# Antibody Fv variants against a Cytophagales RNA-binding protein

The starting design was an antibody Fv that sat on a mostly helical surface of an RNA-binding protein from Cytophagales.

Target sequence: MKKPSKSENSRRADIVSLKDSIQSLLKAYRLQGKLNEVTVVGSWEKVMGKAVALKTQEVYVSNGKLFVRLSSAPLKHELVMAKTRVMQLINDEVGEAVIKEVVFL

Starting Fv: VH: EVQLVQSGAEVKKPGSSVKVSCKASGGIFRSYTFSWVRQAPGQGLEWMGGITVASGRTNYAQKFQGRVTITADESTSTAYMELSSLRSEDTAVYYCARGPASNQFALSWGQGTLVTVSS VL: NFMLTQPHSVSESPGKTVTISCTRSSGSIEFTYVYWYQQRPGSAPTTVIYRDDERPSGVPDRFSGSIDSSSNSASLTISGLKTEDEADYYCQSSSLSTGIGVFGGGTKLTVL

This is the structural model for those sequences.
């Protein structure tokens, strides 16, 4: 069987190296995404204020959505009208567009 | 230490435009929101609008919507406010103010820029 | 839109305590931050209270801020008044849904 030439071996090694580099990039991207989600949750009180935070029972991120459970129906009503603003404020605080939708439970 | 240094006083004719600059020193420019606030002679403070530098997102008071344009230049660490179709009642001191990216309050204020609109 | 209403002026003697109110006309004041600014004659404003009740570095602890949700108002309280406290004071809040900022009309504090 004819062995690949040095050029073909170099090209095959480059293809394997590129695949490994892509896999490492994807892993780093997923880790950065996870760190951004933690930062979003940690920023809630700073962004929305103490009064909103005191009426917040639960806040978490799943699949680019920010989920917020509130103990105050009047607050929930006001925040539903401000979903886009809440998303913008959180993303601005993080410095990246992590959240694409806000859901009030 | 953070300083906000604004451009000098200007005298403008009605119908023209003015562009006021606000150069920031200290801190990381893109981590801030810059707001513009004006004060007519003998009057109170009036919020005009602001920009979140990182996103480029602007927000304007309805009174100024369509006449005001707020921008930021990261390469020079400078925020700008341009007000068009000037009238005599636009005669005021214009302040820039800097706050964190998440809200529209001010921790630091510029020295103010007097804009006089007269015939 | 909403308005923030402040008393036109207040006065009090040195060493005493003054409270300046800031009442919001619509929407709940407690669901957004309130900020307080001091402006001495001929000077740019300076921030004396941010995020309802926090003081920037260098602002004396005799300045305090509070929120009263039942009256839909914020208050700036200055204890141990000094003549240097004579200034105009402005509150600021914002619309929760739009982010548009609003200033109160301002309060002239005279220290007798």
């Amino acid at each position: 069987m004819k062995k690949p030439s040095k050029s073909e071996n170099s090209r095959r090694a480059d293809i394997v190296s590129l695949k490994d580099s892509i896999q490492s990039l994807l892993k780093a991207y997923r880790l950065q995404g996870k760190l951004n989600e933690v930062t979003v949750v940690g920023s809630w009180e700073k962004v929305m204020g103490k009064a909103v935070a005191l009426k917040t029972q639960e806040v978490y991120v799943s699949n680019g959505k920010l989920f917020v459970r509130l103990s105050s129906a009047p607050l929930k009503h006001e925040l539903v009208m401000a979903k886009t603003r809440v998303m913008q404020l959180i993303n601005d605080e993080v410095g990246e567009a992590v959240i694409k939708e806000v859901v009030f439970l | 230490e953070v300083q906000l240094v604004q451009s000098g006083a200007e005298v403008k004719k009605p119908g023209s435009s003015v562009k006021v600059s606000c150069k920031a020193s200290g801190g990381i420019f893109r981590s801030y929101t810059f707001s513009w606030v004006r004060q007519a002679p003998g009057q109170g403070l009036e919020w005009m609008g602001g920009i979140t530098v990182a996103s480029g997102r602007t927000n304007y008071a309805q009174k100024f919507q369509g006449r005001v344009t707020i921008t930021a230049d990261e390469s020079t660490s400078t925020a700008y406010m341009e007000l068009s179709s000037l009238r005599s009642e636009d005669t005021a001191v214009y302040y820039c103010a800097r706050g964190p990216a998440s809200n529209q309050f001010a921790l630091s204020w510029g020295q103010g820029t007097l804009v006089t609109v007269s015939s | 839109n909403f308005m923030l209403t402040q008393p036109h002026s207040v006065s009090e003697s040195p060493g005493k305590t003054v409270t300046i109110s800031c009442t919001r006309s619509s929407g709940s004041i407690e669901f957004t931050y309130v900020y307080w600014y001091q402006q001495r004659p001929g000077s740019a404003p300076t921030t004396v209270i941010y995020r309802d009740d926090e003081r920037p570095s260098g602002v004396p602890d005799r300045f305090s801020g509070s929120i009263d949700s039942s009256s839909n108002s914020a208050s700036l309280t200055i204890s141990g008044l000094k003549t240097e406290d004579e200034a105009d004071y402005y509150c600021q809040s914002s619309s929760l849904s739009t982010g548009i900022g609003v200033f109160g009309g301002g309060t002239k504090l005279t220290v007798l």

Residues are numbered sequentially along each chain. In CDR-L1, light E30 lay against target A51, light F31 rested on target V52, K55, L75 and E78, and light Y33 hydrogen-bonded to the backbone of target E45 and K46. In CDR-L2, light R51 sat beside target K46 and light D53 formed a salt bridge with target K50. Light L96 and S97 of CDR-L3 covered target E78, L79 and A82. Heavy R57 formed a salt bridge with target D92, and heavy S102 hydrogen-bonded to target E93.

All structures and outcomes here were computed from predicted interfaces, not measured. Each mutant was compared with the parent sequence, meaning the best design up to that point.

## Light G99D

Light G99D reduced predicted binding. The glycine, in CDR-L3, had only grazed target R85, and with aspartate there was no reliable pose to inspect. An acid near an arginine might suggest a salt bridge, but glycine's small size or backbone freedom may have mattered more.

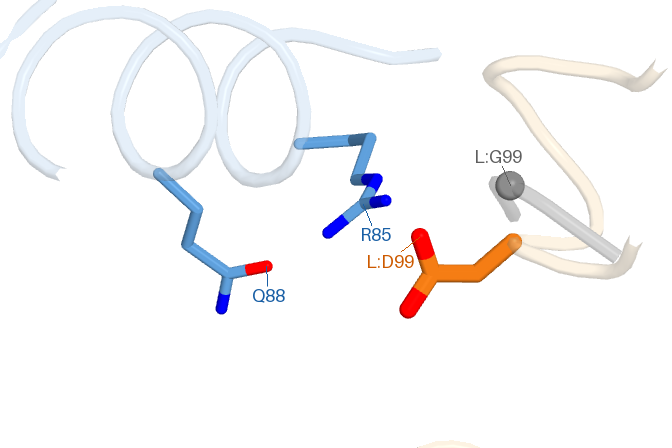
Light G99D near target R85 and Q88, with the old side chain gray, the new one orange and target residues blue. Only one of the repeated predictions is pictured each time, with dashes for its possible hydrogen bonds; the discussion ignores those that don't recur across predictions.

## Light R51S

With light R51S, computed binding went down. The arginine had leaned on target K46 despite their shared positive charge. Serine removed that charge and most of the side chain, and the mutant could not be placed with confidence, so the cause remained uncertain.

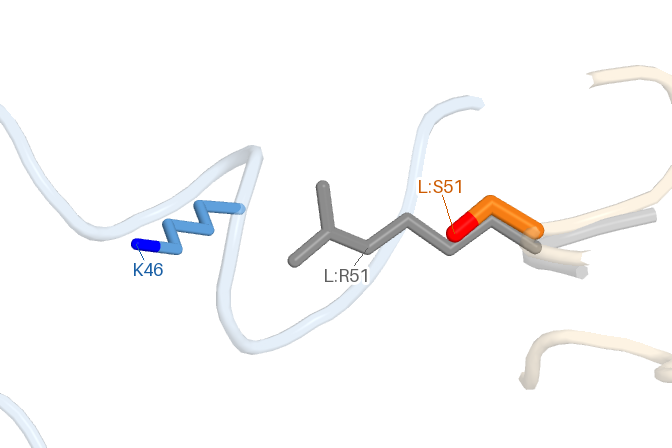
Light R51S beside target K46, with the mutant laid onto the pose of the parent sequence.

## Light S97A

Light S97A left predicted binding essentially unchanged. Serine had rested against target A82, while alanine only brushed target M81, A82 and R85. The hydroxyl apparently contributed little, and the parent sequence was retained.

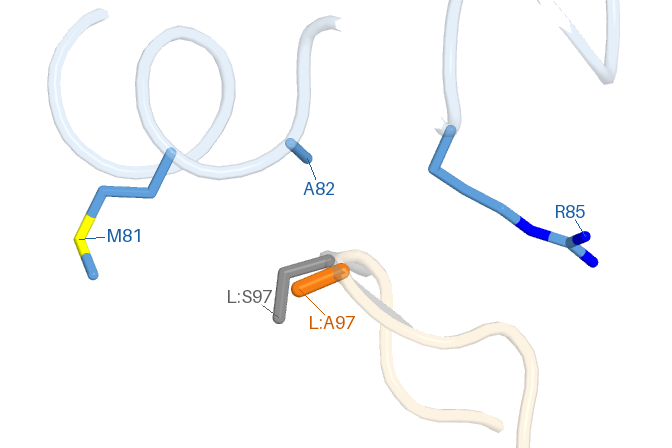
Light S97A with target M81, A82 and R85.

## Light G99R

Light G99R was predicted to bind worse. Glycine's faint contact with target R85 gave way to an uncertain pose. Charge repulsion was possible, but aspartate had also been unfavorable, so a need for glycine's size or flexibility fitted both mutants better.

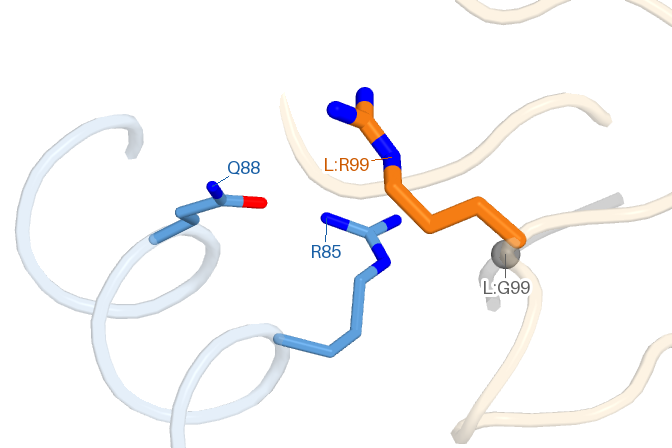
Light G99R near target R85 and Q88.

## Light F31Y

Light F31Y greatly improved predicted binding, and this mutant became the parent sequence. Like phenylalanine, tyrosine lay against target V52, L75 and E78. It also reached target A51 and hydrogen-bonded to target K55, which gained a salt bridge with light E30. The added hydroxyl probably suited the polar rim of this patch while the ring still covered its hydrophobic center.

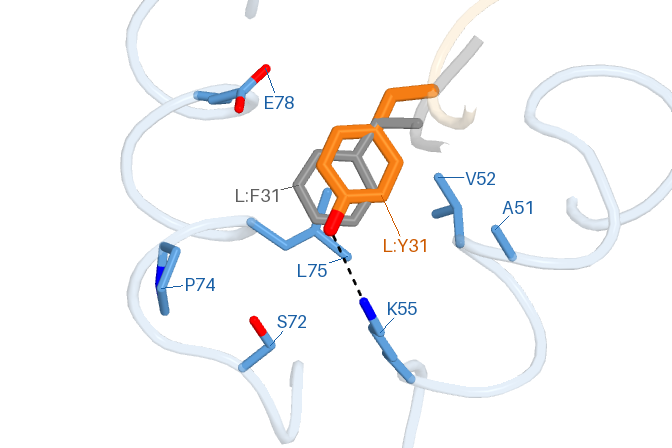
Light F31Y among target A51, V52, K55, L75 and E78.

## Heavy R57Y

Heavy R57Y, in CDR-H2, was inferior by the score. Tyrosine preserved the contact with target Q88 but lost the salt bridge to target D92. Packing by a neutral ring apparently could not replace the charge pair.

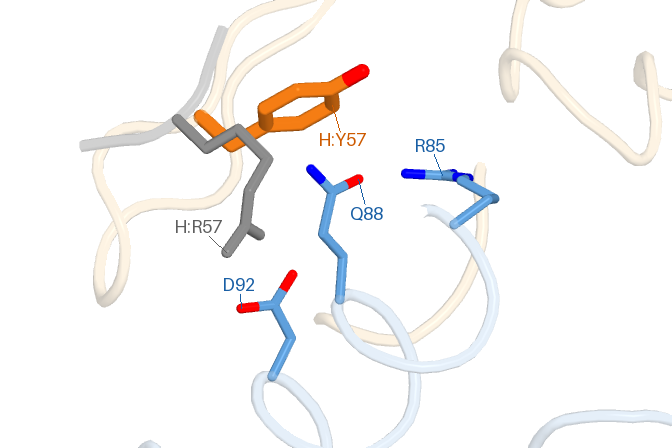
Heavy R57Y with target R85, Q88 and D92.

## Light G99D on the F31Y background

On this parent sequence, light G99D sharply reduced predicted binding. Glycine had still made only glancing contact with target R85, and the aspartate mutant again lacked a dependable pose. The added CDR-L1 contacts evidently did not make this edit tolerable.

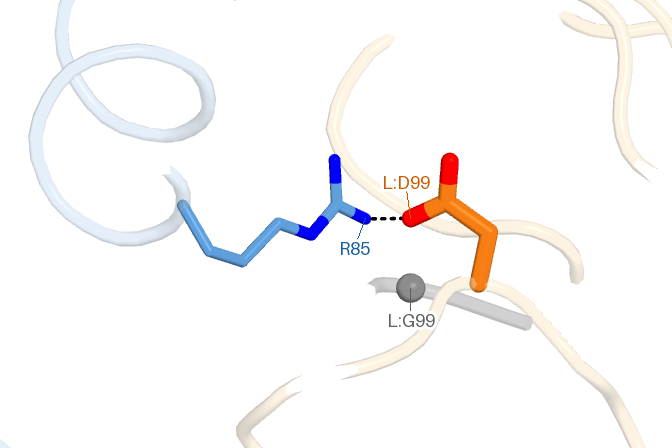
Light G99D beside target R85.

## Light R51Y

Light R51Y was predicted to be damaging. Arginine had held its positive charge near target K46, whereas tyrosine lay against that lysine with no such conflict. These contacts did not explain the result. As with serine, removing an apparent repulsion brought no benefit.

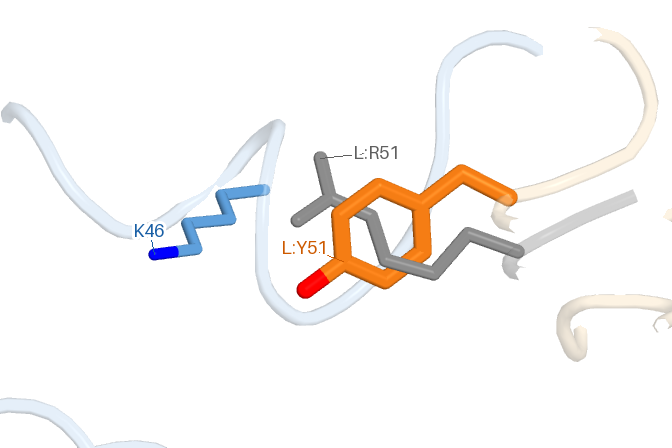
Light R51Y next to target K46.

## Light Y33T

Computed binding went down with light Y33T. Tyrosine had hydrogen-bonded to the backbone of target K46 and lain against target K46 and G49. Threonine merely skimmed target M48 and G49. It also carries a hydroxyl, but was probably too short to reach the same backbone site.

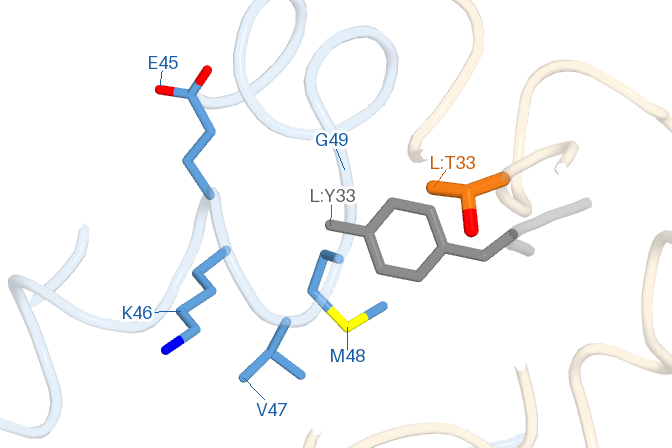
Light Y33T along target E45, K46, V47, M48 and G49.

## Light Y31Q

Light Y31Q was predicted to bind far worse. Glutamine hydrogen-bonded to target E78 but gave up tyrosine's bond to target K55 and its packing against target A51, V52, L75 and E78. Light L96 also traded contact with target E78 for target M48 and V86. A polar group alone seemed a poor substitute for an aromatic ring here.

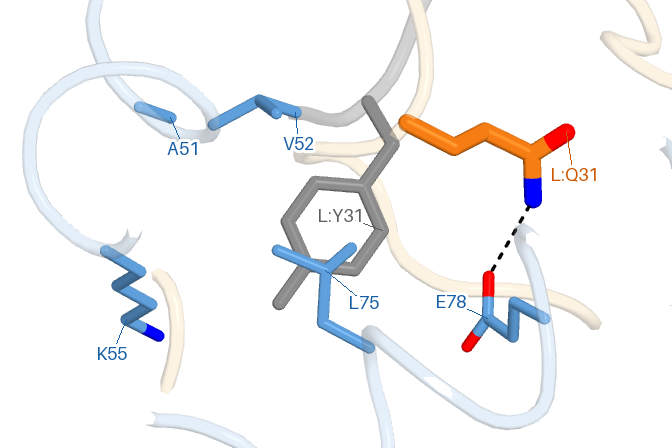
Light Y31Q among target A51, V52, K55, L75 and E78.

## Heavy A101R

Heavy A101R was superior by the score and was carried forward. This CDR-H3 alanine had scarcely reached target D92. Arginine lay along target E93 and hydrogen-bonded to the backbone of target D92 and E93, while neighboring heavy S102 gained contacts with target L89 and D92. Backbone carbonyls are often exposed near the end of a helix, which may explain why a long, positive hydrogen-bond donor suited this spot.

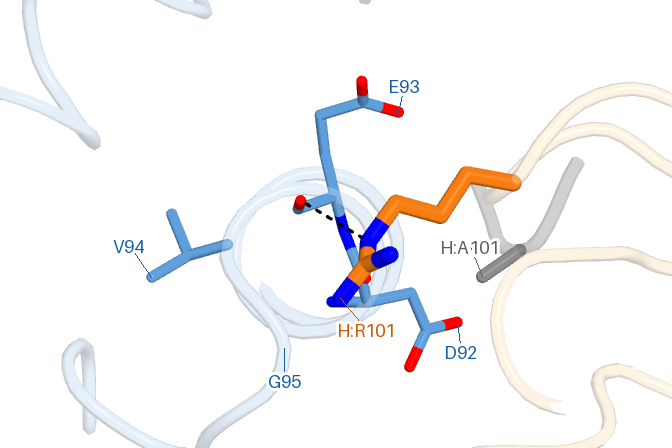
Heavy A101R with target D92, E93, V94 and G95.

## Heavy R57T

With heavy R57T, computed binding went down steeply. Arginine had engaged target Q88 and D92, whereas threonine made no consistent contact with the target. Light Y31 picked up a contact with target A51, but heavy R101 lost its bond to the target E93 backbone, heavy S102 lost target L89, and light Y33 lost its packing against target K46. Together with the tyrosine mutant, this suggested that the position needed both reach and positive charge.

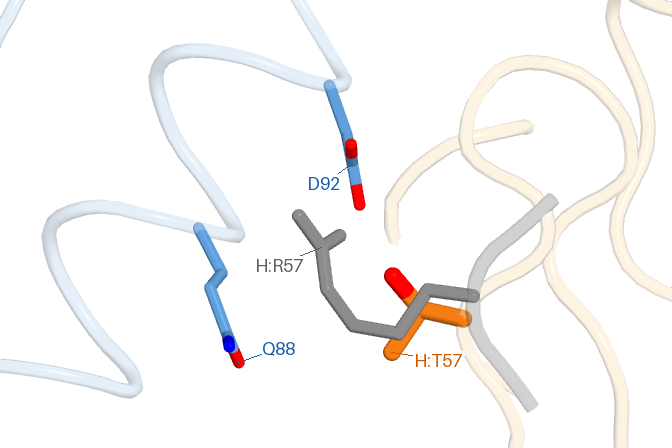
Heavy R57T near target Q88 and D92.

## Light E30Q and light T98W

Together, light E30Q and light T98W were predicted to be severely damaging. Light E30 had touched target A51 and formed a salt bridge with target K55, while light T98 had only grazed target R85. The mutant gave no trustworthy pose. Loss of the charge pair, the bulk of tryptophan, or both could have been responsible, as neither edit was tested alone.

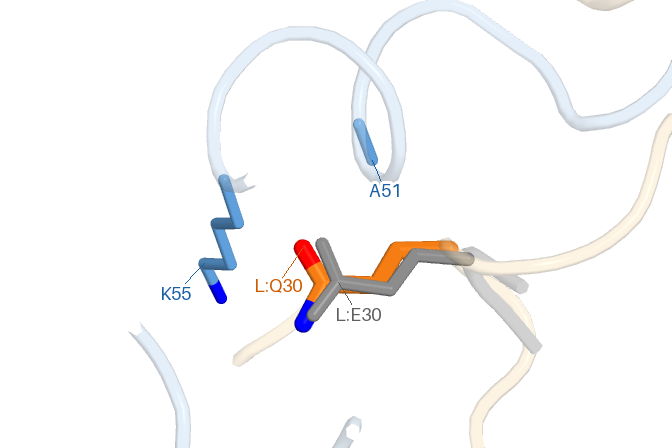
Light E30Q with target A51 and K55.

## Light G99R on the light F31Y, heavy A101R background

Here light G99R was far inferior by the score. Glycine had again sat just within reach of target R85, and the arginine mutant could not be positioned reliably. Both charges had now been unfavorable on different backgrounds, consistent with a tight space or a loop shape that depended on glycine.

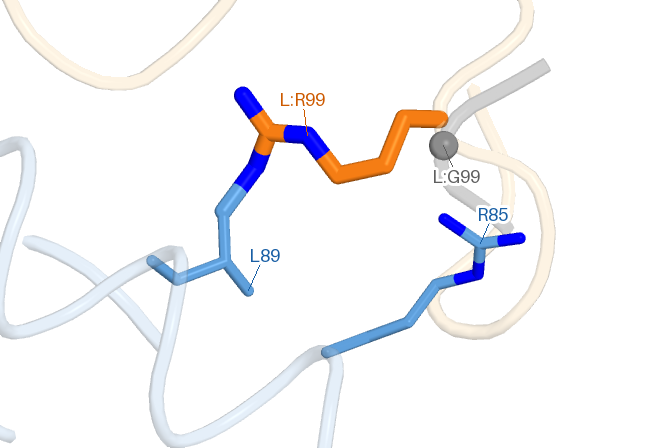
Light G99R near target R85 and L89.

## Heavy N103H and light S97R

Together, heavy N103H and light S97R improved predicted binding, and both entered the parent sequence. Heavy N103 had only brushed target V47, R85 and L89, whereas histidine hydrogen-bonded to the target V47 backbone and rested on target L89. Light R97 kept serine's contact with target A82 and extended to target M81, and light Y31 regained contact with target A51. The larger side chains plausibly filled gaps at the interface, but the gain could not be assigned to either one.

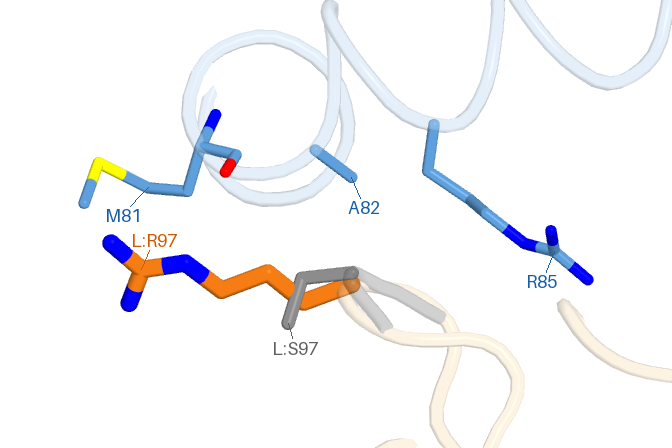
Light S97R with target M81, A82 and R85.

## Light T98Q

Light T98Q was predicted to be tolerated, with no clear gain or loss. Glutamine, like threonine, made only marginal contact with target R85. Light Y31 lost its contact with target A51 at no evident cost. The parent sequence kept threonine.

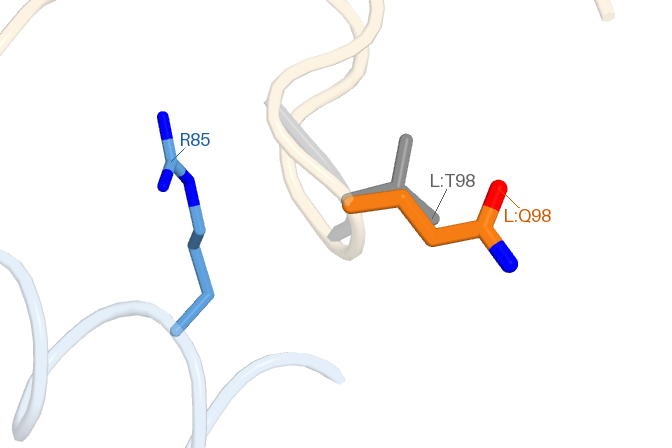
Light T98Q beside target R85.

## The highest-ranked design

The best design carried light F31Y, light S97R, heavy A101R and heavy N103H. It had a confidently modelled interface and was predicted to bind far better than the starting Fv.

Final Fv: VH: EVQLVQSGAEVKKPGSSVKVSCKASGGIFRSYTFSWVRQAPGQGLEWMGGITVASGRTNYAQKFQGRVTITADESTSTAYMELSSLRSEDTAVYYCARGPRSHQFALSWGQGTLVTVSS VL: NFMLTQPHSVSESPGKTVTISCTRSSGSIEYTYVYWYQQRPGSAPTTVIYRDDERPSGVPDRFSGSIDSSSNSASLTISGLKTEDEADYYCQSSSLRTGIGVFGGGTKLTVL

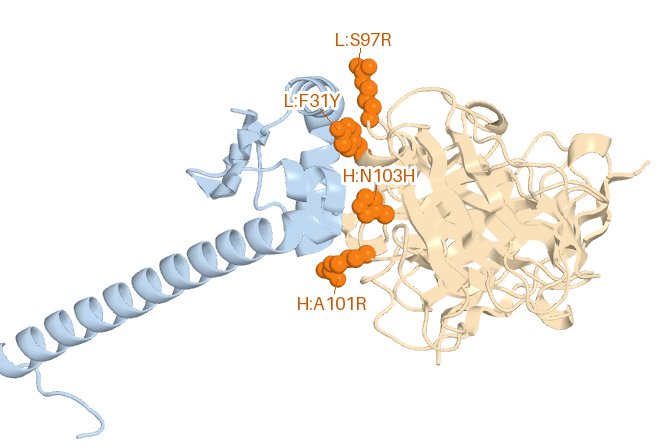
The whole final complex, with the target pale blue, the Fv pale orange and side chains that differ from the start as orange spheres.

## What the predictions favored

On the light chain, the predictions most clearly favored tyrosine at position 31, with its ring over target V52 and L75 and a hydrogen bond to target K55. Light Y33 supplied the reach to bond with the target K46 backbone. Acidic light E30 and D53 paired with target K55 and K50, and hydrophobic light L96 covered target E78, L79 and A82, although no mutant isolated those roles.

On the heavy chain, they favored arginines at positions 57 and 101, facing the acidic helix end at target D92 and E93, which heavy T52, S55 and S102 also contacted. Heavy H103 against target V47 and L89, and light R97 against target M81 and A82, were favored as a pair.

The predictions argued against charged replacements for light G99, tyrosine or threonine at heavy R57, serine or tyrosine at light R51, and light E30Q combined with light T98W. They also disfavored exchanging light Y31 or Y33 for a smaller polar residue, even one able to form hydrogen bonds.